Client: A phenylalanine in a loop of this Rieske domain-containing protein stands out at the site where my nanobody is modelled.

The target sequence: MSKLVKVVAHTKDLTPGKATAVEVEGHRIAVFNVDGTFYAIDDTCPHAGGPLSEGQVKDCKVTCPWHEADFDLKTGDVLSPPAFEGVKSYRVVIEGNDVKVELKSE

The starting nanobody: EVQLVESGGRLVRTGGSLRLSCAASGSPISSYNYGWFRQAPGKEREVVAFILVVKDQKWHADFVKGRFTISRDNAKNTVYLQMNSLKPEDTAVYYCAAVLSKGRGLYWGQGTQVTVSS

The two are predicted to dock like this:
């Protein structure tokens, strides 16, 4: 029942409108700051592996930079072709300057 | 968990039409995104069309646009592929696939053979 919580960014570095990718506990996670709210999803687009952290963000959706599949930043759901699978989303916890994600056993 | 059974594949002439069905069991059709894929001999499996739970959005590959239409009937727990204006290059085994909306991993049907003759 224990949660695994890992620091993935610091708020001073991940400012509004920015995103980053980090490897943590075997997961490649994209972390986004959207107007002061942080979201975390798997970084790898399930269509062809494109890096979602490098995608354009609009209306809390990210567009993969390779083939333009869209994903909901809140849930990880796929929103448009050419992807038909979603990505995992992670709960984000902000403690001081630390941006943390909760990892769960599979 | 979800089980998929395709039907409707057969031999048809160029210009003909077919409707493929994918009957789902074990889970409601509304819990998954669904797609049709095809694989011709010596070629890699390719996506033909899919339908997303989110916004009921349909997508069709360019090579079938205007000819094929994916649809679903939630009451019958069935996904369809209506195939019109068939061409010899549409000859392939057609597969239904389902994927969890928040994850990875496809559940595949057994496939149904479509053969389009000259």

How do they meet?

Consultant: That residue is the target's Phe84. The binder surrounds it with Phe37, Phe50, Leu52, Val99 and Leu106, while its Asn33 hydrogen-bonds to the Phe84 backbone. CDR2 also covers target Leu79 through Ala83, and CDR3 reaches target Asp77 and Glu85. Numbering runs sequentially along each chain, without an antibody scheme. Every structure and outcome here comes from computation, not experiment.

Client: What happens on changing the binder's asparagine 33 to aspartate?

Consultant: Predicted binding is essentially unchanged, so the starting design stays. This CDR1 position gives up its hydrogen bond to the target's Phe84 backbone and forms one with target His47, in a different pose. The similar outcome therefore does not mean that the two side chains do the same job.

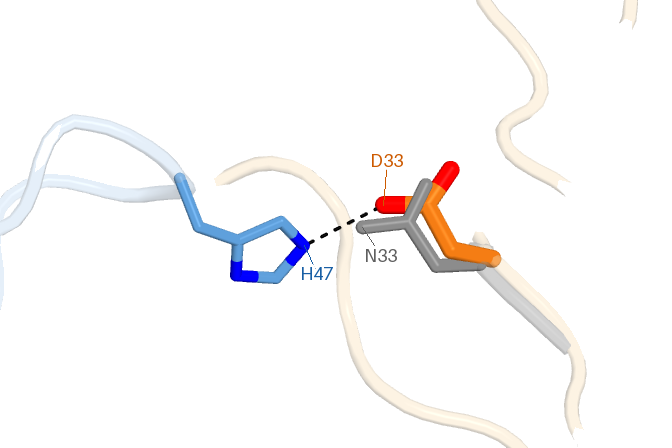
Asparagine 33 to aspartate, with the old binder laid onto the new pose, the old side chain in gray, the new one in orange and target His47 in blue. Each close-up shows one of several predicted models, with close polar atoms joined by dashes; the description keeps to bonds found in a majority of the models.

Client: And valine 99 to arginine, in CDR3?

Consultant: That is a large predicted loss. Val99 rests against target Phe84 and Glu85, whereas the arginine variant cannot be placed reliably. Arginine might seem a natural partner for glutamate, but a long, charged chain probably fits poorly where a compact hydrophobic one meets the ring.

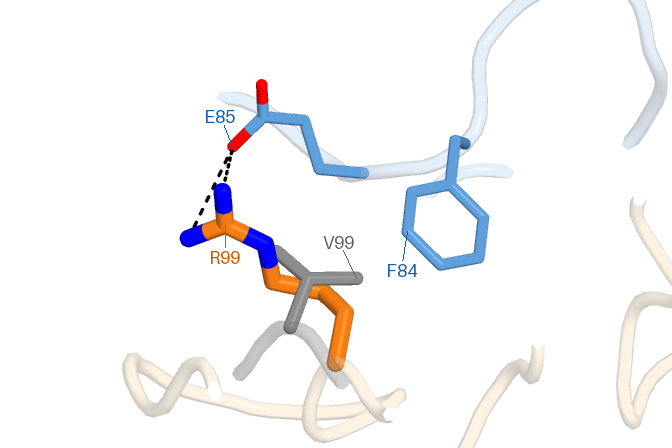
Valine 99 to arginine, beside target Phe84 and Glu85.

Client: What about lysine 102 to serine?

Consultant: It is predicted to improve binding, and this variant becomes the best design so far. Lys102 in CDR3 lay against target Asp77; serine keeps that contact and adds a hydrogen bond through its own backbone. Binder Ser101 and Gly103 also gain backbone-to-backbone hydrogen bonds with target Val78 and Gly86, respectively. The smaller residue may let the loop settle closer, which could outweigh having a positive charge near the aspartate.

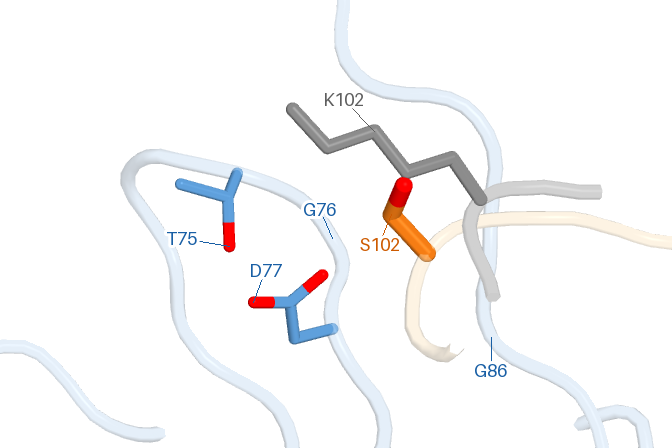
Lysine 102 to serine, with target Thr75, Gly76, Asp77 and Gly86.

Client: With Ser102 in place, how does glutamine 57 to serine fare?

Consultant: It brings a predicted loss. Gln57 in CDR2 hydrogen-bonds to the backbone of target Leu79 and lies along Ser80 and Pro81. Serine only grazes Pro81. Although it is also polar, it appears too short to reach the same partners.

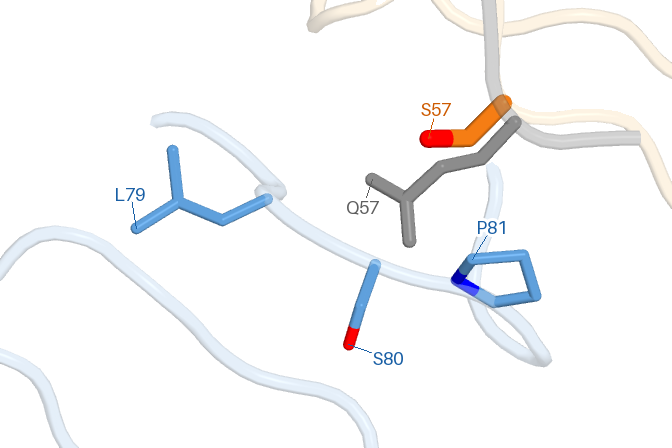
Glutamine 57 to serine, near target Leu79, Ser80 and Pro81.

Client: Suppose glycine 35 to tyrosine comes together with leucine 52 to asparagine?

Consultant: The pair is predicted to impair binding severely. Gly35 in CDR1 has no consistent target contact, while Leu52 in CDR2 meets target Ser80, Pro81 and Phe84. With both mutations, no dependable pose emerges. Added bulk at 35 or lost hydrophobic surface at 52 could be responsible, and this variant cannot separate them.

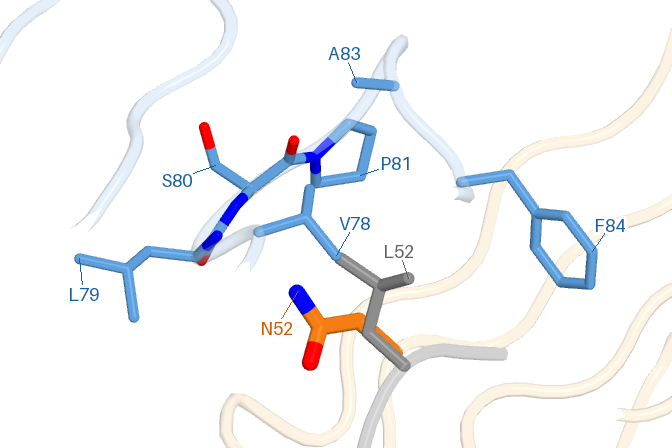
Leucine 52 to asparagine, with the variant laid onto the earlier pose near target Ser80, Pro81 and Phe84.

Client: What does arginine 104 to asparagine do?

Consultant: It makes no appreciable difference to predicted binding, and arginine stays. Arg104 in CDR3 touches target Pro46 and Glu85, and asparagine retains only Glu85. Neither the Pro46 contact nor the positive charge seems to contribute much.

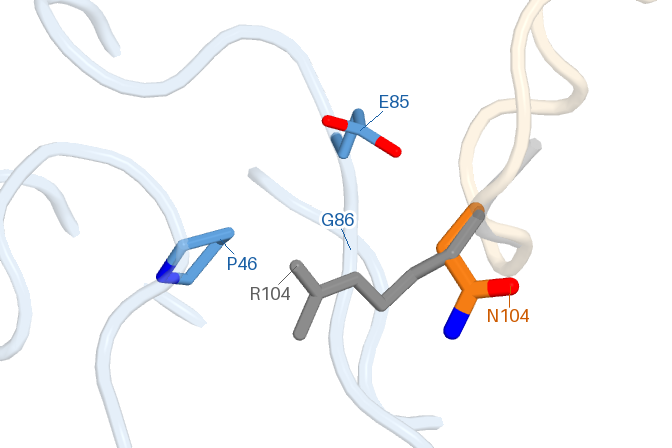
Arginine 104 to asparagine, with target Pro46, Glu85 and Gly86.

Client: And serine 101 to glycine, in the same loop?

Consultant: The prediction is about level, so serine is retained. Ser101 hydrogen-bonds to target Asp77 and pairs backbones with Val78, while glycine makes no lasting contact. Binder Ser102 also loses its hold on Asp77, and binder Gly103 its bond to target Gly86. The contacts do not explain why this costs so little, which cautions against crediting those bonds alone for the earlier gain at 102.

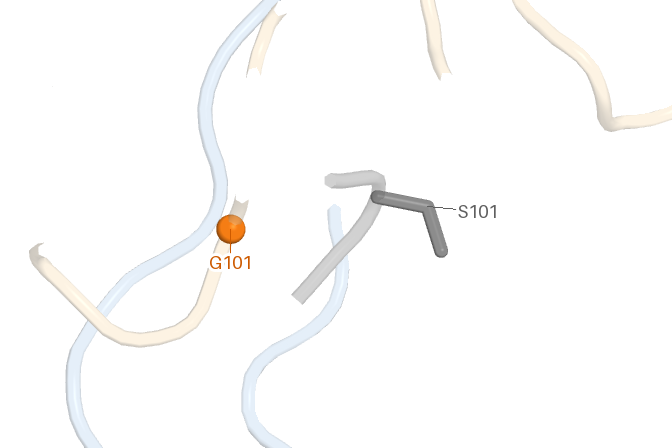
Serine 101 to glycine, with the old binder laid onto the new pose and no target residue close enough to draw.

Client: What about glycine 35 to tyrosine by itself?

Consultant: Alone, it gives a large predicted loss. Glycine has no regular target contact to lose, yet tyrosine leaves the binder without a convincing placement. The likely value of glycine is the space it leaves, which an aromatic ring would fill. This mutation is enough to account for the earlier paired loss, so the effect of asparagine at 52 remains unknown.

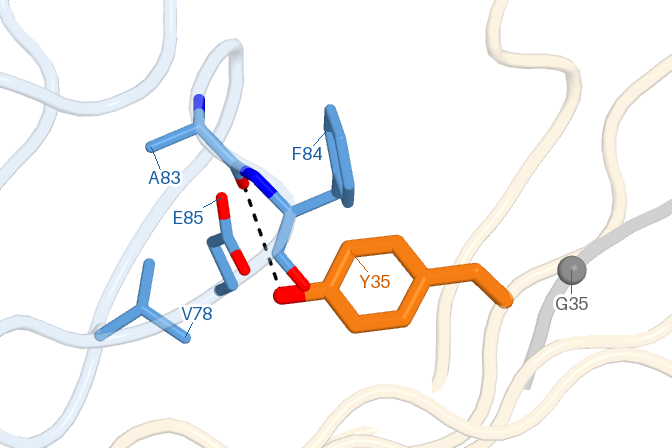
Glycine 35 to tyrosine, with target Val78, Ala83, Phe84 and Glu85.

Client: How does glutamine 57 to asparagine compare with the best design so far?

Consultant: It is predicted to impair binding. Asparagine still leans on target Pro81 but loses Ser80 and the hydrogen bond to the Leu79 backbone. It carries the same amide as glutamine on a chain one carbon shorter. Together with the serine variant, that suggests reach matters here.

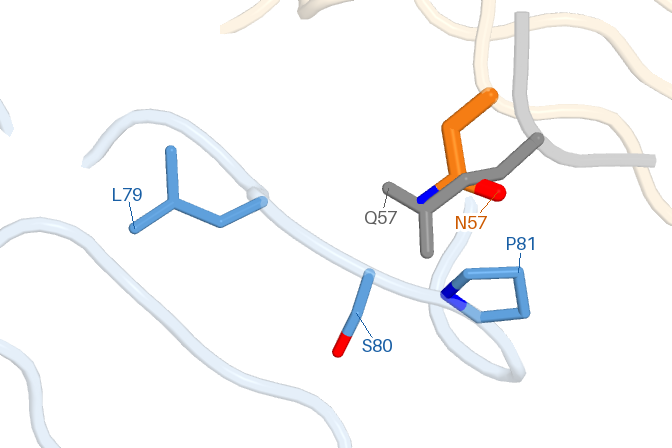
Glutamine 57 to asparagine, beside target Leu79, Ser80 and Pro81.

Client: What comes of leucine 106 to proline?

Consultant: A predicted gain, and proline joins Ser102 in the best design so far. Like leucine, it sits against target Phe84 and Glu85. The new contacts appear elsewhere in CDR3, where Ala97 now meets target Phe84 and Ser101 nestles against target Asp77. Proline restricts the backbone, so it may hold the loop in a shape that suits this surface.

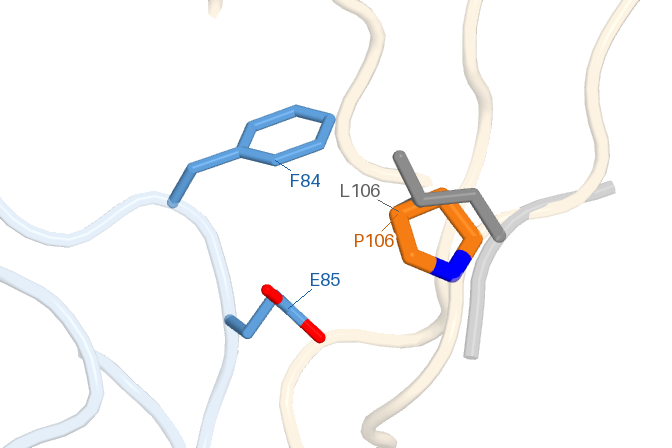
Leucine 106 to proline, next to target Phe84 and Glu85.

Client: From there, what about glycine 35 to threonine with leucine 52 to lysine?

Consultant: The predicted loss is large. In the best design so far, Gly35 just brushes target Phe84, and Leu52 contacts target Val78, Ser80 and Pro81. The variant has no trustworthy pose. Threonine may crowd the ring, and lysine would put a charge on a largely nonpolar patch, but neither can be singled out.

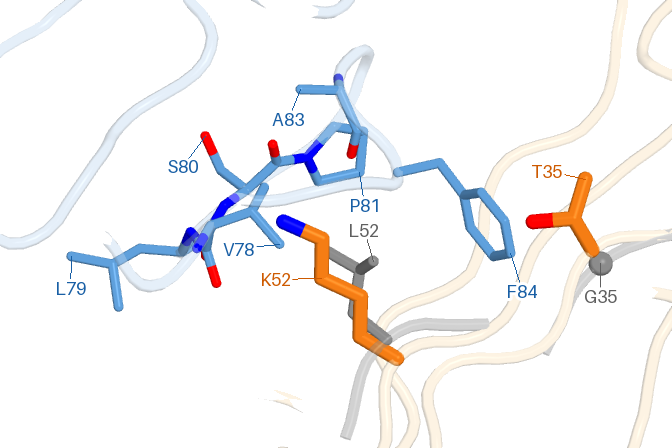
Leucine 52 to lysine and glycine 35 to threonine, laid onto the earlier pose near target Val78, Ser80, Pro81 and Phe84.

Client: And proline 28 to threonine with lysine 58 to isoleucine?

Consultant: Together they are predicted to improve binding, and both are carried forward. Position 28 in CDR1 has no persistent target contact before or after, and position 58 in CDR2 only skims target Pro81 either way. Binder Ser101 even loses its hydrogen bond to target Asp77. The contacts do not account for this gain, and either mutation or both could be behind it.

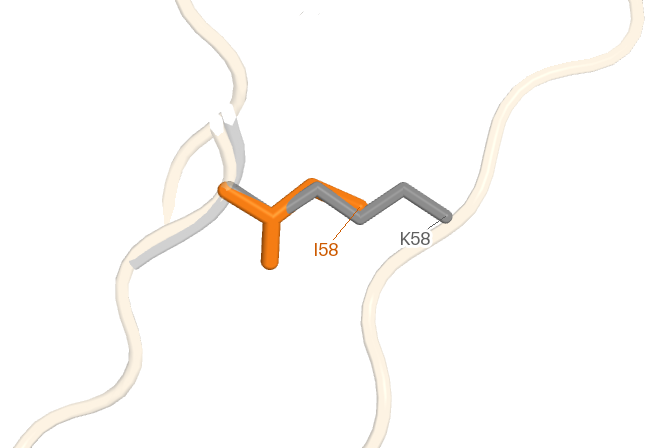
Lysine 58 to isoleucine, with no target residue near enough to be shown.

Client: What is the effect of valine 54 to leucine plus alanine 97 to leucine?

Consultant: That combination is predicted to impair binding greatly. Val54 in CDR2 rests on target Leu79, and Ala97 in CDR3 on target Phe84; once both are enlarged, the binder's placement becomes uncertain. Both positions remain hydrophobic, so size or shape is the likelier problem, though the variant does not show at which one.

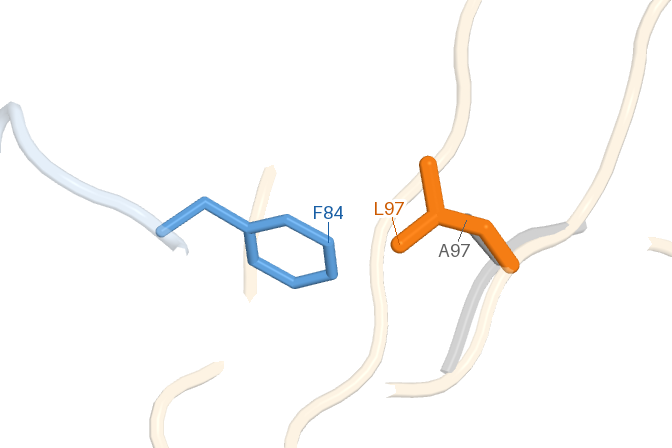
Alanine 97 to leucine, with the variant laid onto the earlier pose beside target Phe84.

Client: How about phenylalanine 50 to tyrosine alongside valine 99 to arginine?

Consultant: This is also a large predicted loss. Phe50 in CDR2 spans target Pro81, Pro82, Ala83 and Phe84, and binder Val99 meets target Phe84 and Glu85. No credible pose remains after the mutations. Arginine at 99 caused a large loss on its own in the starting design and may suffice here, so the added hydroxyl at 50 cannot be judged.

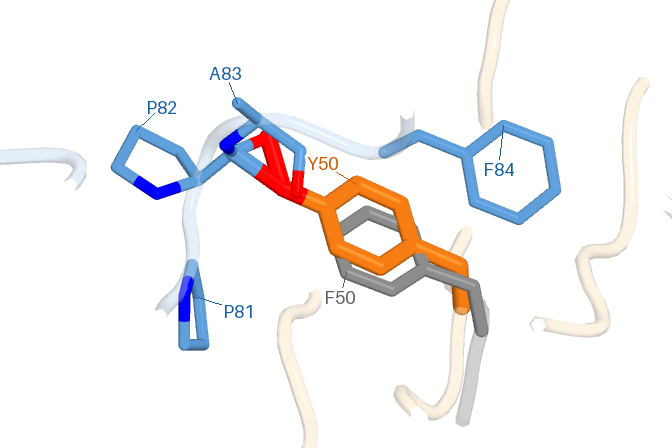
Phenylalanine 50 to tyrosine, with target Pro81, Pro82, Ala83 and Phe84.

Client: What happens with glycine 105 to asparagine?

Consultant: Predicted binding holds roughly steady, and glycine stays. The backbone of Gly105 in CDR3 hydrogen-bonds to target Glu85, whereas asparagine makes only glancing contact with it. That bond seems dispensable, perhaps because water can satisfy the glutamate instead.

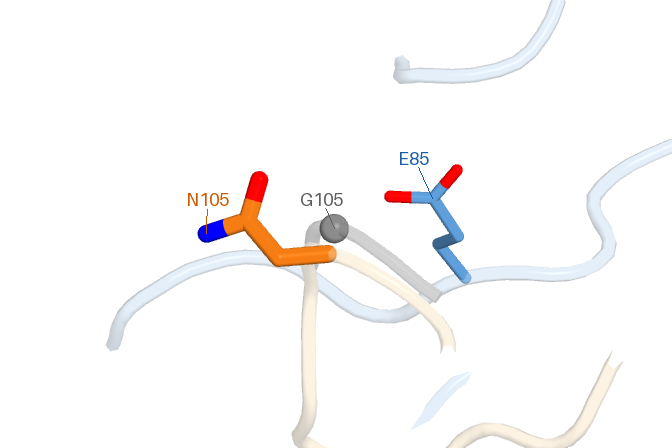
Glycine 105 to asparagine, near target Glu85.

Client: And alanine 97 to isoleucine?

Consultant: It is predicted to impair binding sharply. Alanine fits against target Phe84, yet the larger isoleucine hardly reaches it. Binder Asn33 also stops pressing on Phe84, Leu52 loses target Val78, and Gly103 loses its backbone bond to target Gly86. A bulky, branched side chain probably pushes the surfaces apart. That would fit the loss in the variant with leucine here, although position 54 changed in that one too.

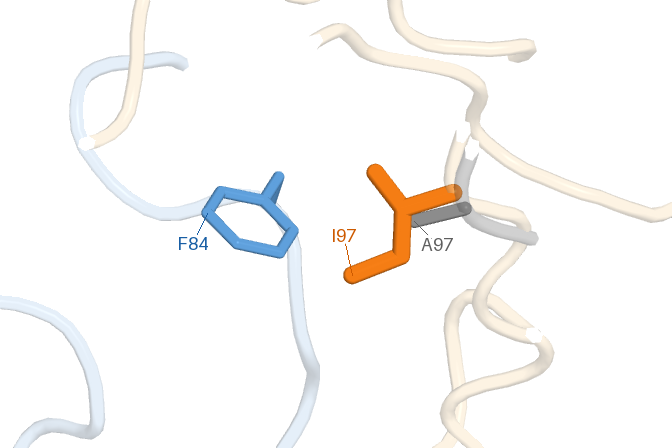
Alanine 97 to isoleucine, beside target Phe84.

Client: What about serine 102 to asparagine with glycine 103 to asparagine?

Consultant: The result is a predicted loss. Asn102 keeps the backbone hydrogen bond to target Asp77 but not serine's close packing. Asn103 touches target Val87 in place of glycine's backbone bond to Gly86. Neighbouring binder Ser101 loses its packing against target Asp77 and its backbone bonds to Val78 and Gly86. Larger side chains may reshape this part of CDR3, though their separate shares are unknown.

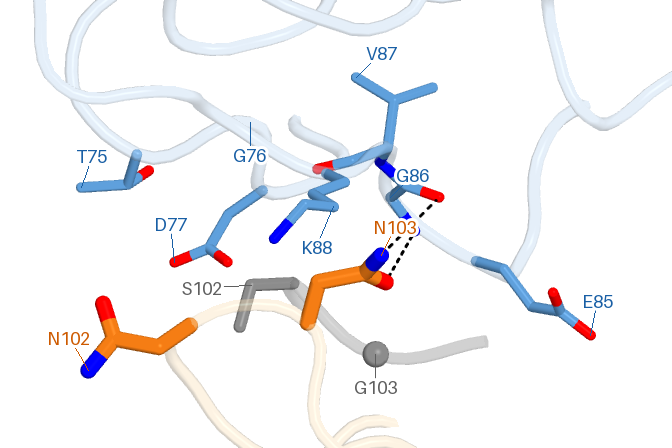
Serine 102 to asparagine and glycine 103 to asparagine, with target residues including Asp77, Gly86 and Val87.

Client: Which design ranks highest overall?

Consultant: The one combining proline 28 to threonine, lysine 58 to isoleucine, lysine 102 to serine and leucine 106 to proline. It shows a large predicted gain over the start, with moderate confidence in the modelled interface.

Its sequence: EVQLVESGGRLVRTGGSLRLSCAASGSTISSYNYGWFRQAPGKEREVVAFILVVKDQIWHADFVKGRFTISRDNAKNTVYLQMNSLKPEDTAVYYCAAVLSSGRGPYWGQGTQVTVSS

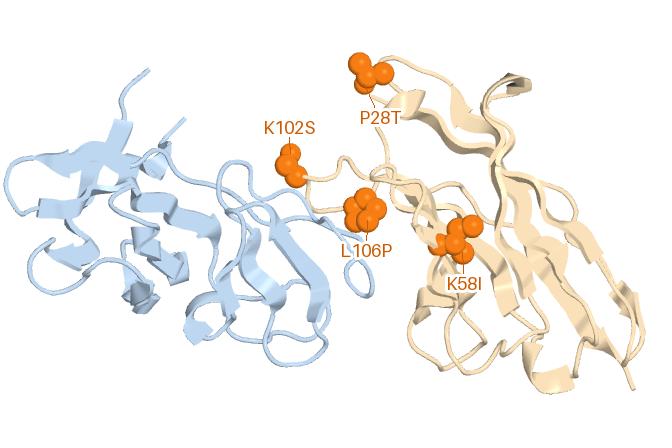
The whole final complex, with the target in pale blue, the binder in pale orange and the side chains that differ from the start as orange spheres.

Client: So what does this target want from a binder?

Consultant: The predictions favor a snug, mostly hydrophobic pocket for target Phe84, lined by binder Phe37, Phe50, Leu52, Ala97, Val99 and Pro106, with Asn33 bonding to the target backbone. Leaving room appears essential: glycine at 35, alanine at 97 and compact valine at 99, with proline preferred over leucine at 106.

Along target Leu79 to Pro82, binder Val54 and Trp59 supply nonpolar contact, though neither is varied alone, and position 57 favors glutamine's long polar reach. In CDR3, small residues at 101 to 103 lie against target Asp77, Val78 and Gly86, with serine favored over lysine at 102. The single mutations at 101, 104 and 105 are tolerated, so not every modelled hydrogen bond is needed. Thr28 and Ile58 are favored as a pair, for no evident reason.

The predictions argue against tyrosine at 35, isoleucine at 97, arginine at 99, shorter side chains at 57, and asparagines at 102 and 103 together. Above all, they favor enclosing the target's Phe84 without crowding it.